An aspartate on an exposed loop is the landmark of this site on a bacterial SH3b domain-containing protein. Its negative charge meets an arginine from the framework of the binder, a 113-residue nanobody.

Target sequence: MPRAFRGAFLAALLTLTIATPVMATSGPGCLVVVNVASNDALNMRARPSANARIVDVLPPQTHGIIHLDGACQPAGAPWASRWCPVTHYNGDRTIKGWVKARFVRDSDCP

Starting nanobody: DVQLQASGGGSVQAGGSLRLSCVASQNIDRLLEMGWYRQVPGSQRERVALIVRESLLYAGSVEGRFTISRDNAKNSIYLQMNNLKPEDSAVYYCRAIKDGEYWGQGTQVTVSS

Predicted complex (target, then binder):
């Protein structure tokens, strides 16, 4: 006399890898000069130091293109104390150097 | 080093004009910046007018009255000061940026009512 039946208990539960969202890293973008008076210009330096040779000057409204070349250093320091590696494009000139992070902010590249 | 010599100061009545000159010891087209600052005794130096490449930058208090210009052949910059006011009275300094900051000697401007 017959009849099997009933009752697999199952626990098939797998789910869900929660994909943590991969934050898109904003690659290096461009910068605009901030916290500099309209009648002044930001110094751009050969090295990440206020004592380094000045290699360029960046007026806040007419500086042309400032490209951020990499992370502002050092990574463990407060933002305002960091130095950012940049390339400045102004007409046919291209100059590499460093600017103090407190005087720049992110902007779209043209 | 850059040596700078400023001149052209003097006394004038309010509403008058003066022209300041600054001569550099080397070609000014090799400099990153040149400009004029002024100082009243007991205060910090104040930016008046700058030349940065093709840009001319003015303090708000002098815009429309003062004009900065350059003459590369004479290694000179100028400040034409029109409609002078008593609050324009100060010692005026020329400054240049090359690989660092260089200052000229001051020239006195005195504007009487």
């Amino acid at each position: 006399m017959p009849r099997a039946f009933r009752g697999a208990f199952l626990a098939a539960l797998l789910t869900l890898t929660i994909a943590t969202p991969v934050m898109a890293t904003s690659g290096p973008g461009c910068l605009v000069v901030v916290n500099v008076a309209s009648n002044d210009a930001l110094n751009m330096r050969a090295r990440p130091s206020a004592n380094a040779r000045i290699v360029d000057v960046l007026p806040p409204q007419t500086h042309g293109i400032i490209h951020l070349d990499g992370a502002c250093q050092p990574a463990g320091a407060p933002w305002a104390s960091r130095w950012c590696p940049v390339t400045h494009y102004n007409g046919d000139r291209t100059i590499k150097g460093w600017v103090k992070a407190r005087f720049v902010r992110d902007s779209d590249c043209p | 080093d850059v040596q700078l010599q400023a001149s052209g100061g003097g006394s004038v009545q309010a509403g008058g004009s003066l022209r300041l000159s600054c001569v550099a010891s080397q070609n000014i087209d090799r400099l990153l910046e040149m400009g004029w600052y002024r100082q009243v005794p007991g205060s910090q130096r104040e930016r008046v007018a700058l030349i940065v490449r093709e840009s001319l930058l003015y303090a708000g208090s002098v815009e429309g009255r003062f004009t900065i210009s350059r003459d590369n052949a004479k290694n000179s910059i100028y400040l034409q000061m029109n409609n002078l006011k008593p609050e324009d009275s100060a010692v005026y300094y020329c400054r240049a940026i090359k690989d660092g900051e260089y200052w000229g000697q001051g020239t006195q401007v005195t504007v009487s009512s």

Numbering is sequential along each chain. The aspartate is the target's Asp40, and the binder's Arg47 forms a salt bridge with it while hydrogen bonding to neighboring Asn39. Nearby, the binder's Leu32 lies across the target's Ile54, Val55, Asp56 and Val57. All structures and effects described here are a model's predictions, unverified by experiment. Each mutant is built from the current lead, the best design so far, and compared with it.

## Mutant 1: position 50

The first substitution is valine in place of Leu50, a CDR2 residue that rests against the target's Asp40. It renders the binder less potent in the prediction. The model cannot place this mutant with confidence. Valine is one carbon shorter and may not reach Asp40 as well.

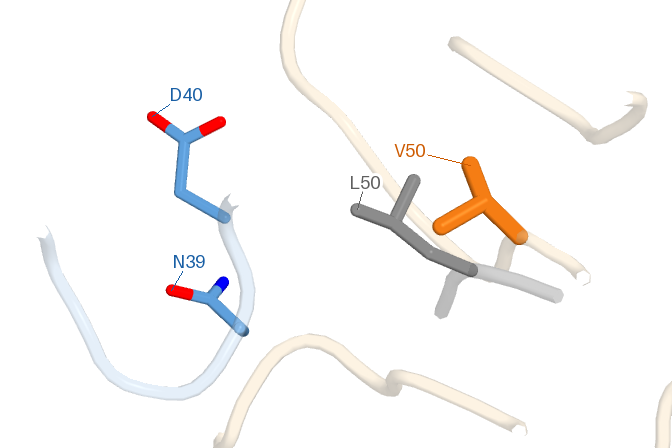
Valine in place of Leu50 near the target's Asn39 and Asp40, with the old side chain gray, the new one orange and target residues blue. The close-ups each come from a single predicted structure, whose polar contacts are dashed; the discussion ignores those that don't recur across predictions.

## Mutant 2: position 57

Next comes valine in place of Leu57, also in CDR2, which packs against the target's Asn39. The predicted change in binding is a large decrease. No reliable pose emerges. Valine branches right beside the backbone, a shape that may fit poorly here.

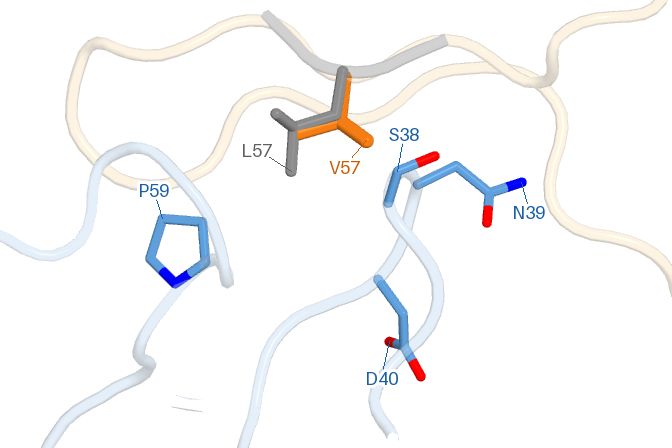
Valine in place of Leu57, overlaid on the earlier pose near the target's Asn39 and Pro59.

## Mutant 3: position 33

This mutant has alanine in place of Glu33, a CDR1 residue that only grazes the target's Ala41 and Val57. It seems from the model to bind more strongly, and it becomes the current lead. Ala33 makes no lasting contact, but the binder's Ile97 now reaches the target's Val57, while its Ser55 loses a hydrogen bond to the target's Thr62. Removing an unpaired charge beside nonpolar side chains probably lets the surfaces settle together.

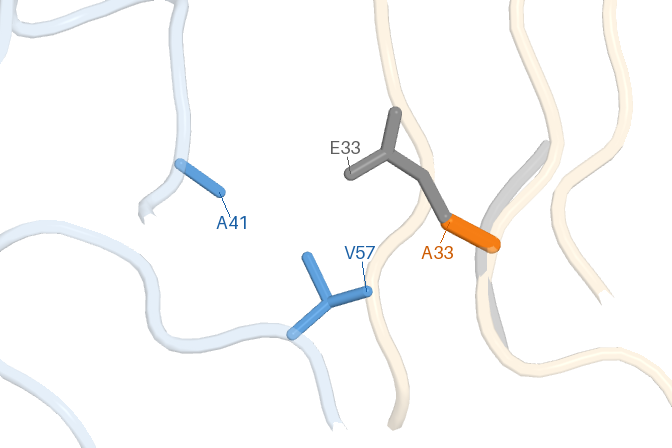
Alanine in place of Glu33, with the target's Ala41 and Val57.

## Mutant 4: position 97

In CDR3, histidine goes in place of Ile97, which packs against the target's Ile54 and Val57. This renders the binder far less potent by prediction. Its position on the target becomes uncertain. A flat, polar ring is likely a poor partner for two aliphatic side chains.

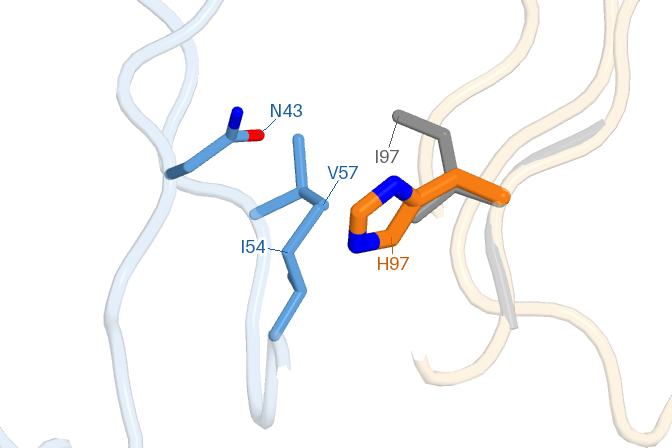
Histidine in place of Ile97, overlaid on the earlier pose near the target's Ile54 and Val57.

## Mutant 5: position 53

Here CDR2 has tyrosine in place of Arg53, which forms a salt bridge with the target's Asp56 but lies close to the target's positive Arg93. The computed change in binding is an increase, so this mutant takes over as the current lead. Tyr53 hydrogen bonds to Asp56, and the binder's Arg47 trades its hydrogen bond with the Asn39 backbone for another to the same residue. Tyrosine plausibly satisfies the aspartate without repelling Arg93: a salt bridge has to be judged together with the charges around it.

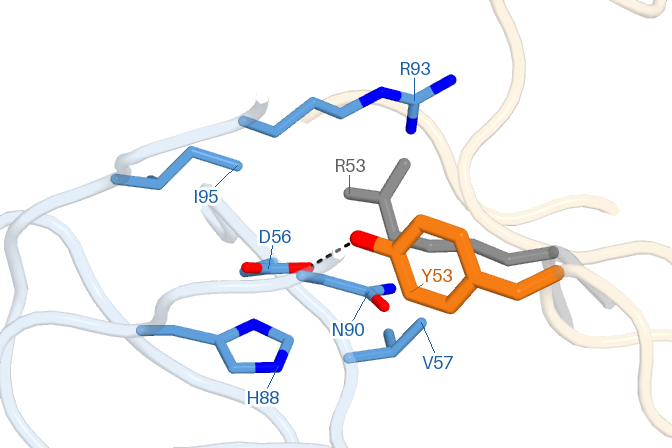
Tyrosine in place of Arg53, with target residues including Asp56 and Arg93.

## Mutant 6: position 98

Now consider isoleucine in place of Lys98, a CDR3 residue that just brushes the target's Ile54. The variant is predicted to bind much less strongly than the current lead. It has no dependable pose, and so faint a contact does not explain the loss. Lysine may matter to the loop's own shape.

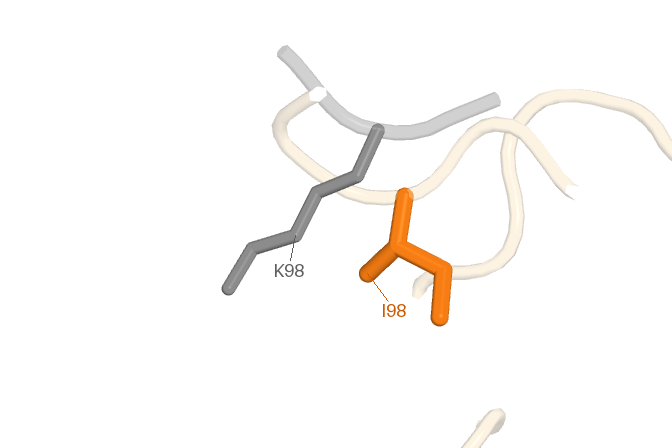
Isoleucine in place of Lys98, overlaid on the earlier pose, with no target residue near enough to draw.

## Mutant 7: position 99

One step along CDR3, lysine goes in place of Asp99, which lies against the target's Arg53 and shares a backbone-to-backbone hydrogen bond with its Ile54. The substitution renders the modelled binder far less potent. The model finds no convincing arrangement. Lysine could make the same backbone bond, so the likelier cause is the swap of a short acid for a long, positive side chain beside an arginine.

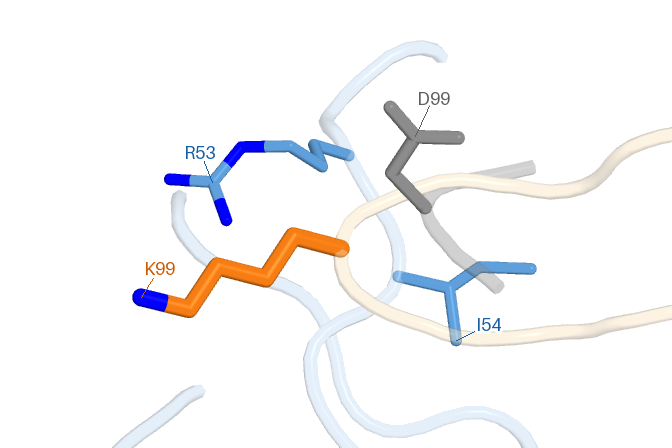
Lysine in place of Asp99, with the target's Arg53 and Ile54.

## Mutant 8: position 33

Back in CDR1, this mutant has phenylalanine in place of Ala33, which is at most in light contact with the target's Val57. The expected change in binding is a steep decrease. The complex is no longer confidently modelled. Since alanine outperforms both glutamate and phenylalanine, space here is probably tight.

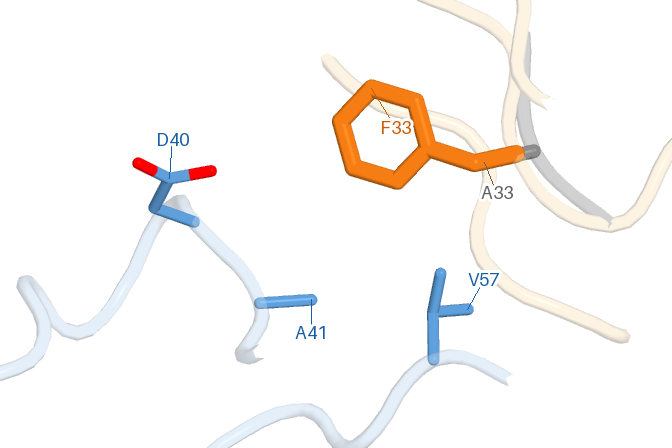
Phenylalanine in place of Ala33, with the target's Asp40, Ala41 and Val57.

## Mutant 9: position 53

The next substitution is glycine in place of Tyr53, the binder's hydrogen bond partner for the target's Asp56. In the model, this variant appears to bind far less strongly than the current lead. Gly53 keeps no steady contact. Avoiding repulsion from the target's Arg93 therefore seems insufficient if Asp56 loses its partner, and glycine may also loosen the loop.

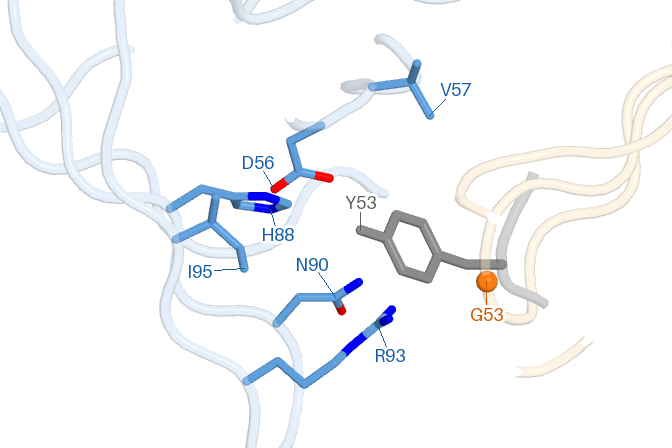
Glycine in place of Tyr53, with target residues including Asp56 and Arg93.

## Mutant 10: position 57

This mutant carries alanine in place of Leu57, which leans on the target's Asn39. That renders the binder less potent, as computed. Ala57 still touches Asn39, and the binder's Tyr53 picks up contact with the target's Arg93. Alanine presumably covers less surface than leucine. It costs less than valine, which suggests that shape matters as well as size.

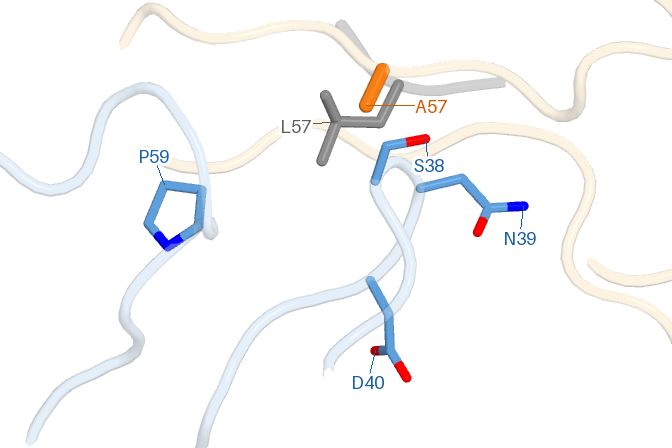
Alanine in place of Leu57, with the target's Ser38, Asn39, Asp40 and Pro59.

## Mutant 11: position 53

Phenylalanine in place of Tyr53 keeps the ring and removes the hydroxyl that bonds to the target's Asp56. The predicted change in binding is a sharp decrease. No trustworthy pose is found. Because only the hydroxyl differs, this is the clearest sign that the hydrogen bond is central to tyrosine's advantage.

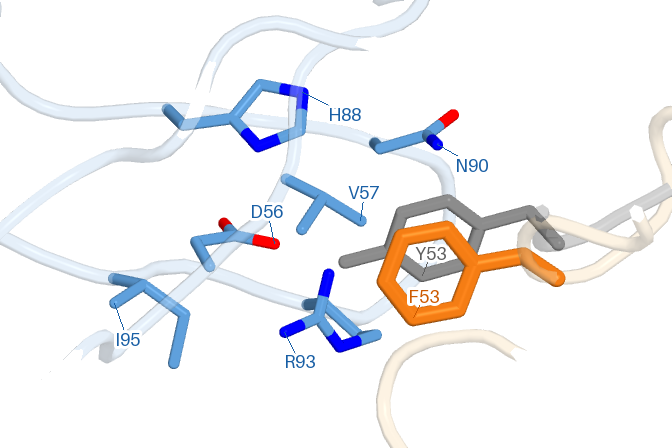
Phenylalanine in place of Tyr53, with target residues including Asp56 and Arg93.

## Mutant 12: position 50

Here we have tyrosine in place of Leu50, the binder residue packed against the target's Asp40. This variant is expected to bind much less strongly than the current lead. Tyr50 still packs there, so the contacts alone do not explain the drop. With valine also worse, the position seems sized for leucine.

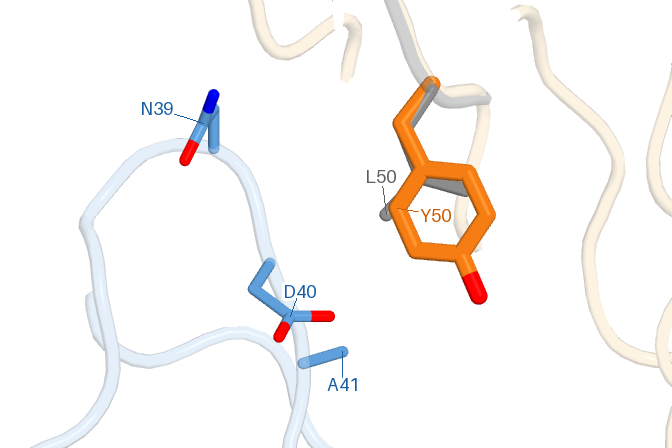
Tyrosine in place of Leu50, with the target's Asn39, Asp40 and Ala41.

## Mutant 13: position 99

This mutant puts tryptophan in place of Asp99, which meets the target's Arg53 and the backbone of its Ile54. According to the model, it renders the binder far less potent. The pose becomes unreliable. Tryptophan and lysine are both larger than aspartate and lack its negative charge, so either size or charge could be responsible.

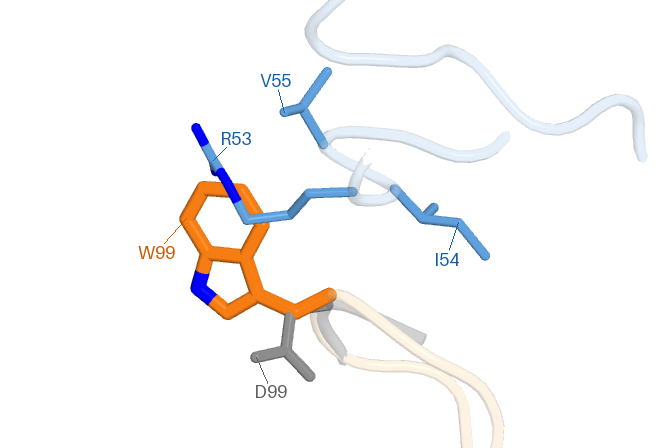
Tryptophan in place of Asp99, overlaid on the earlier pose near the target's Arg53, Ile54 and Val55.

## Mutant 14: position 58

In CDR2, glycine goes in place of Tyr58, which only skims the target's Asn39. The modelled change in binding is a decrease. Gly58 lightly touches Ser38 and Asn39, while the binder's Tyr53 and Leu57 gain contacts with the target's Arg93 and Pro59, respectively. These gains do not account for the result; tyrosine may help support the binder's own structure.

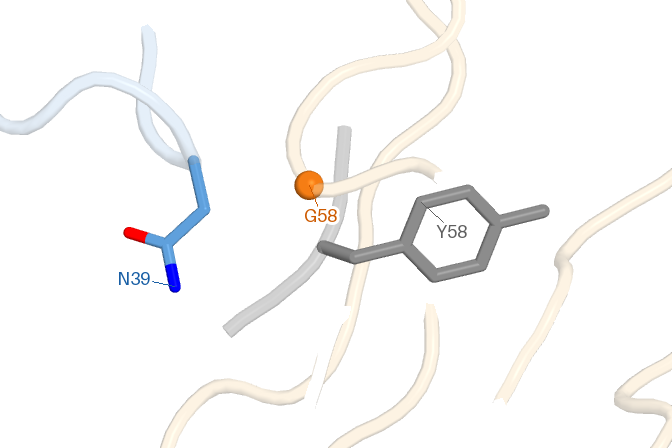
Glycine in place of Tyr58, with the target's Asn39.

## Mutant 15: position 58

The same position now takes tryptophan in place of Tyr58, with its faint contact to the target's Asn39. The prediction suggests that this variant binds far less strongly than the current lead. Trp58 packs against the target's Pro59, but accommodating the larger ring may disturb its neighbors. An added contact need not mean a better fit.

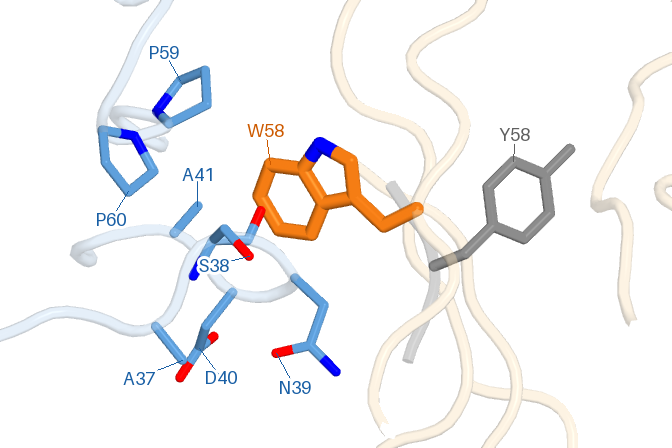
Tryptophan in place of Tyr58, with target residues including Asn39, Pro59 and Pro60.

## Mutant 16: position 101

In CDR3, tyrosine goes in place of Glu101, which has no consistent contact with the target. This renders the binder more potent in the prediction, and the mutant becomes the current lead. Tyr101 hydrogen bonds to the target's Asn43 and packs against its Ile54, while the binder's Arg47 regains its bond to the Asn39 backbone. Tyrosine likely suits this mixed patch by offering a ring to the isoleucine and a hydroxyl to the asparagine.

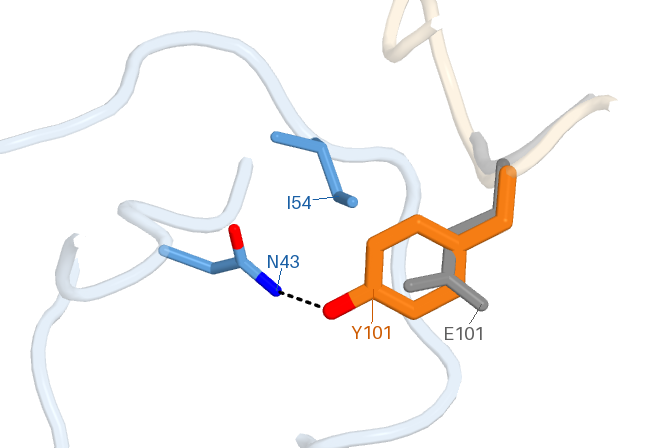
Tyrosine in place of Glu101, with the target's Asn43 and Ile54.

## What this target wants

The best design carries alanine in place of Glu33, tyrosine in place of Arg53 and tyrosine in place of Glu101. It is predicted to bind far better than the starting nanobody, with a confidently modelled interface in which Ser55 again bonds to the target's Thr62 and Tyr53 packs against the target's Arg93.

Final nanobody: DVQLQASGGGSVQAGGSLRLSCVASQNIDRLLAMGWYRQVPGSQRERVALIVYESLLYAGSVEGRFTISRDNAKNSIYLQMNNLKPEDSAVYYCRAIKDGYYWGQGTQVTVSS

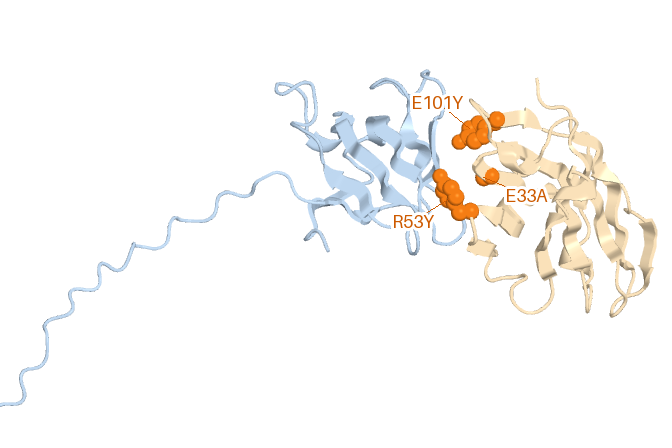
The final complex, with the target pale blue, the binder pale orange and the side chains that differ from the start as orange spheres.

The predictions favor aliphatic cover for the target's Ile54 and Val57, supplied by the binder's Leu32, Val52 and Ile97. The target's Asn39 and Asp40 are held by Arg47, flanked by leucines at 50 and 57. Arg47, Leu32 and Val52 are never varied, so their importance is inferred from contacts alone.

Where polar and nonpolar groups mix, the model prefers tyrosine: at binder position 53, an uncharged hydrogen bond donor for the target's Asp56, and at 101, a partner for its Asn43 and Ile54. It also favors a small residue at 33, aspartate at 99 beside the target's Arg53, and keeping Tyr58 and Lys98 despite their slight contacts.

The predictions argue against positive charge facing either target arginine, a polar ring at 97, bulky rings at 33, 50 or 99, shortening the leucines at 50 and 57, and losing the hydroxyl at 53.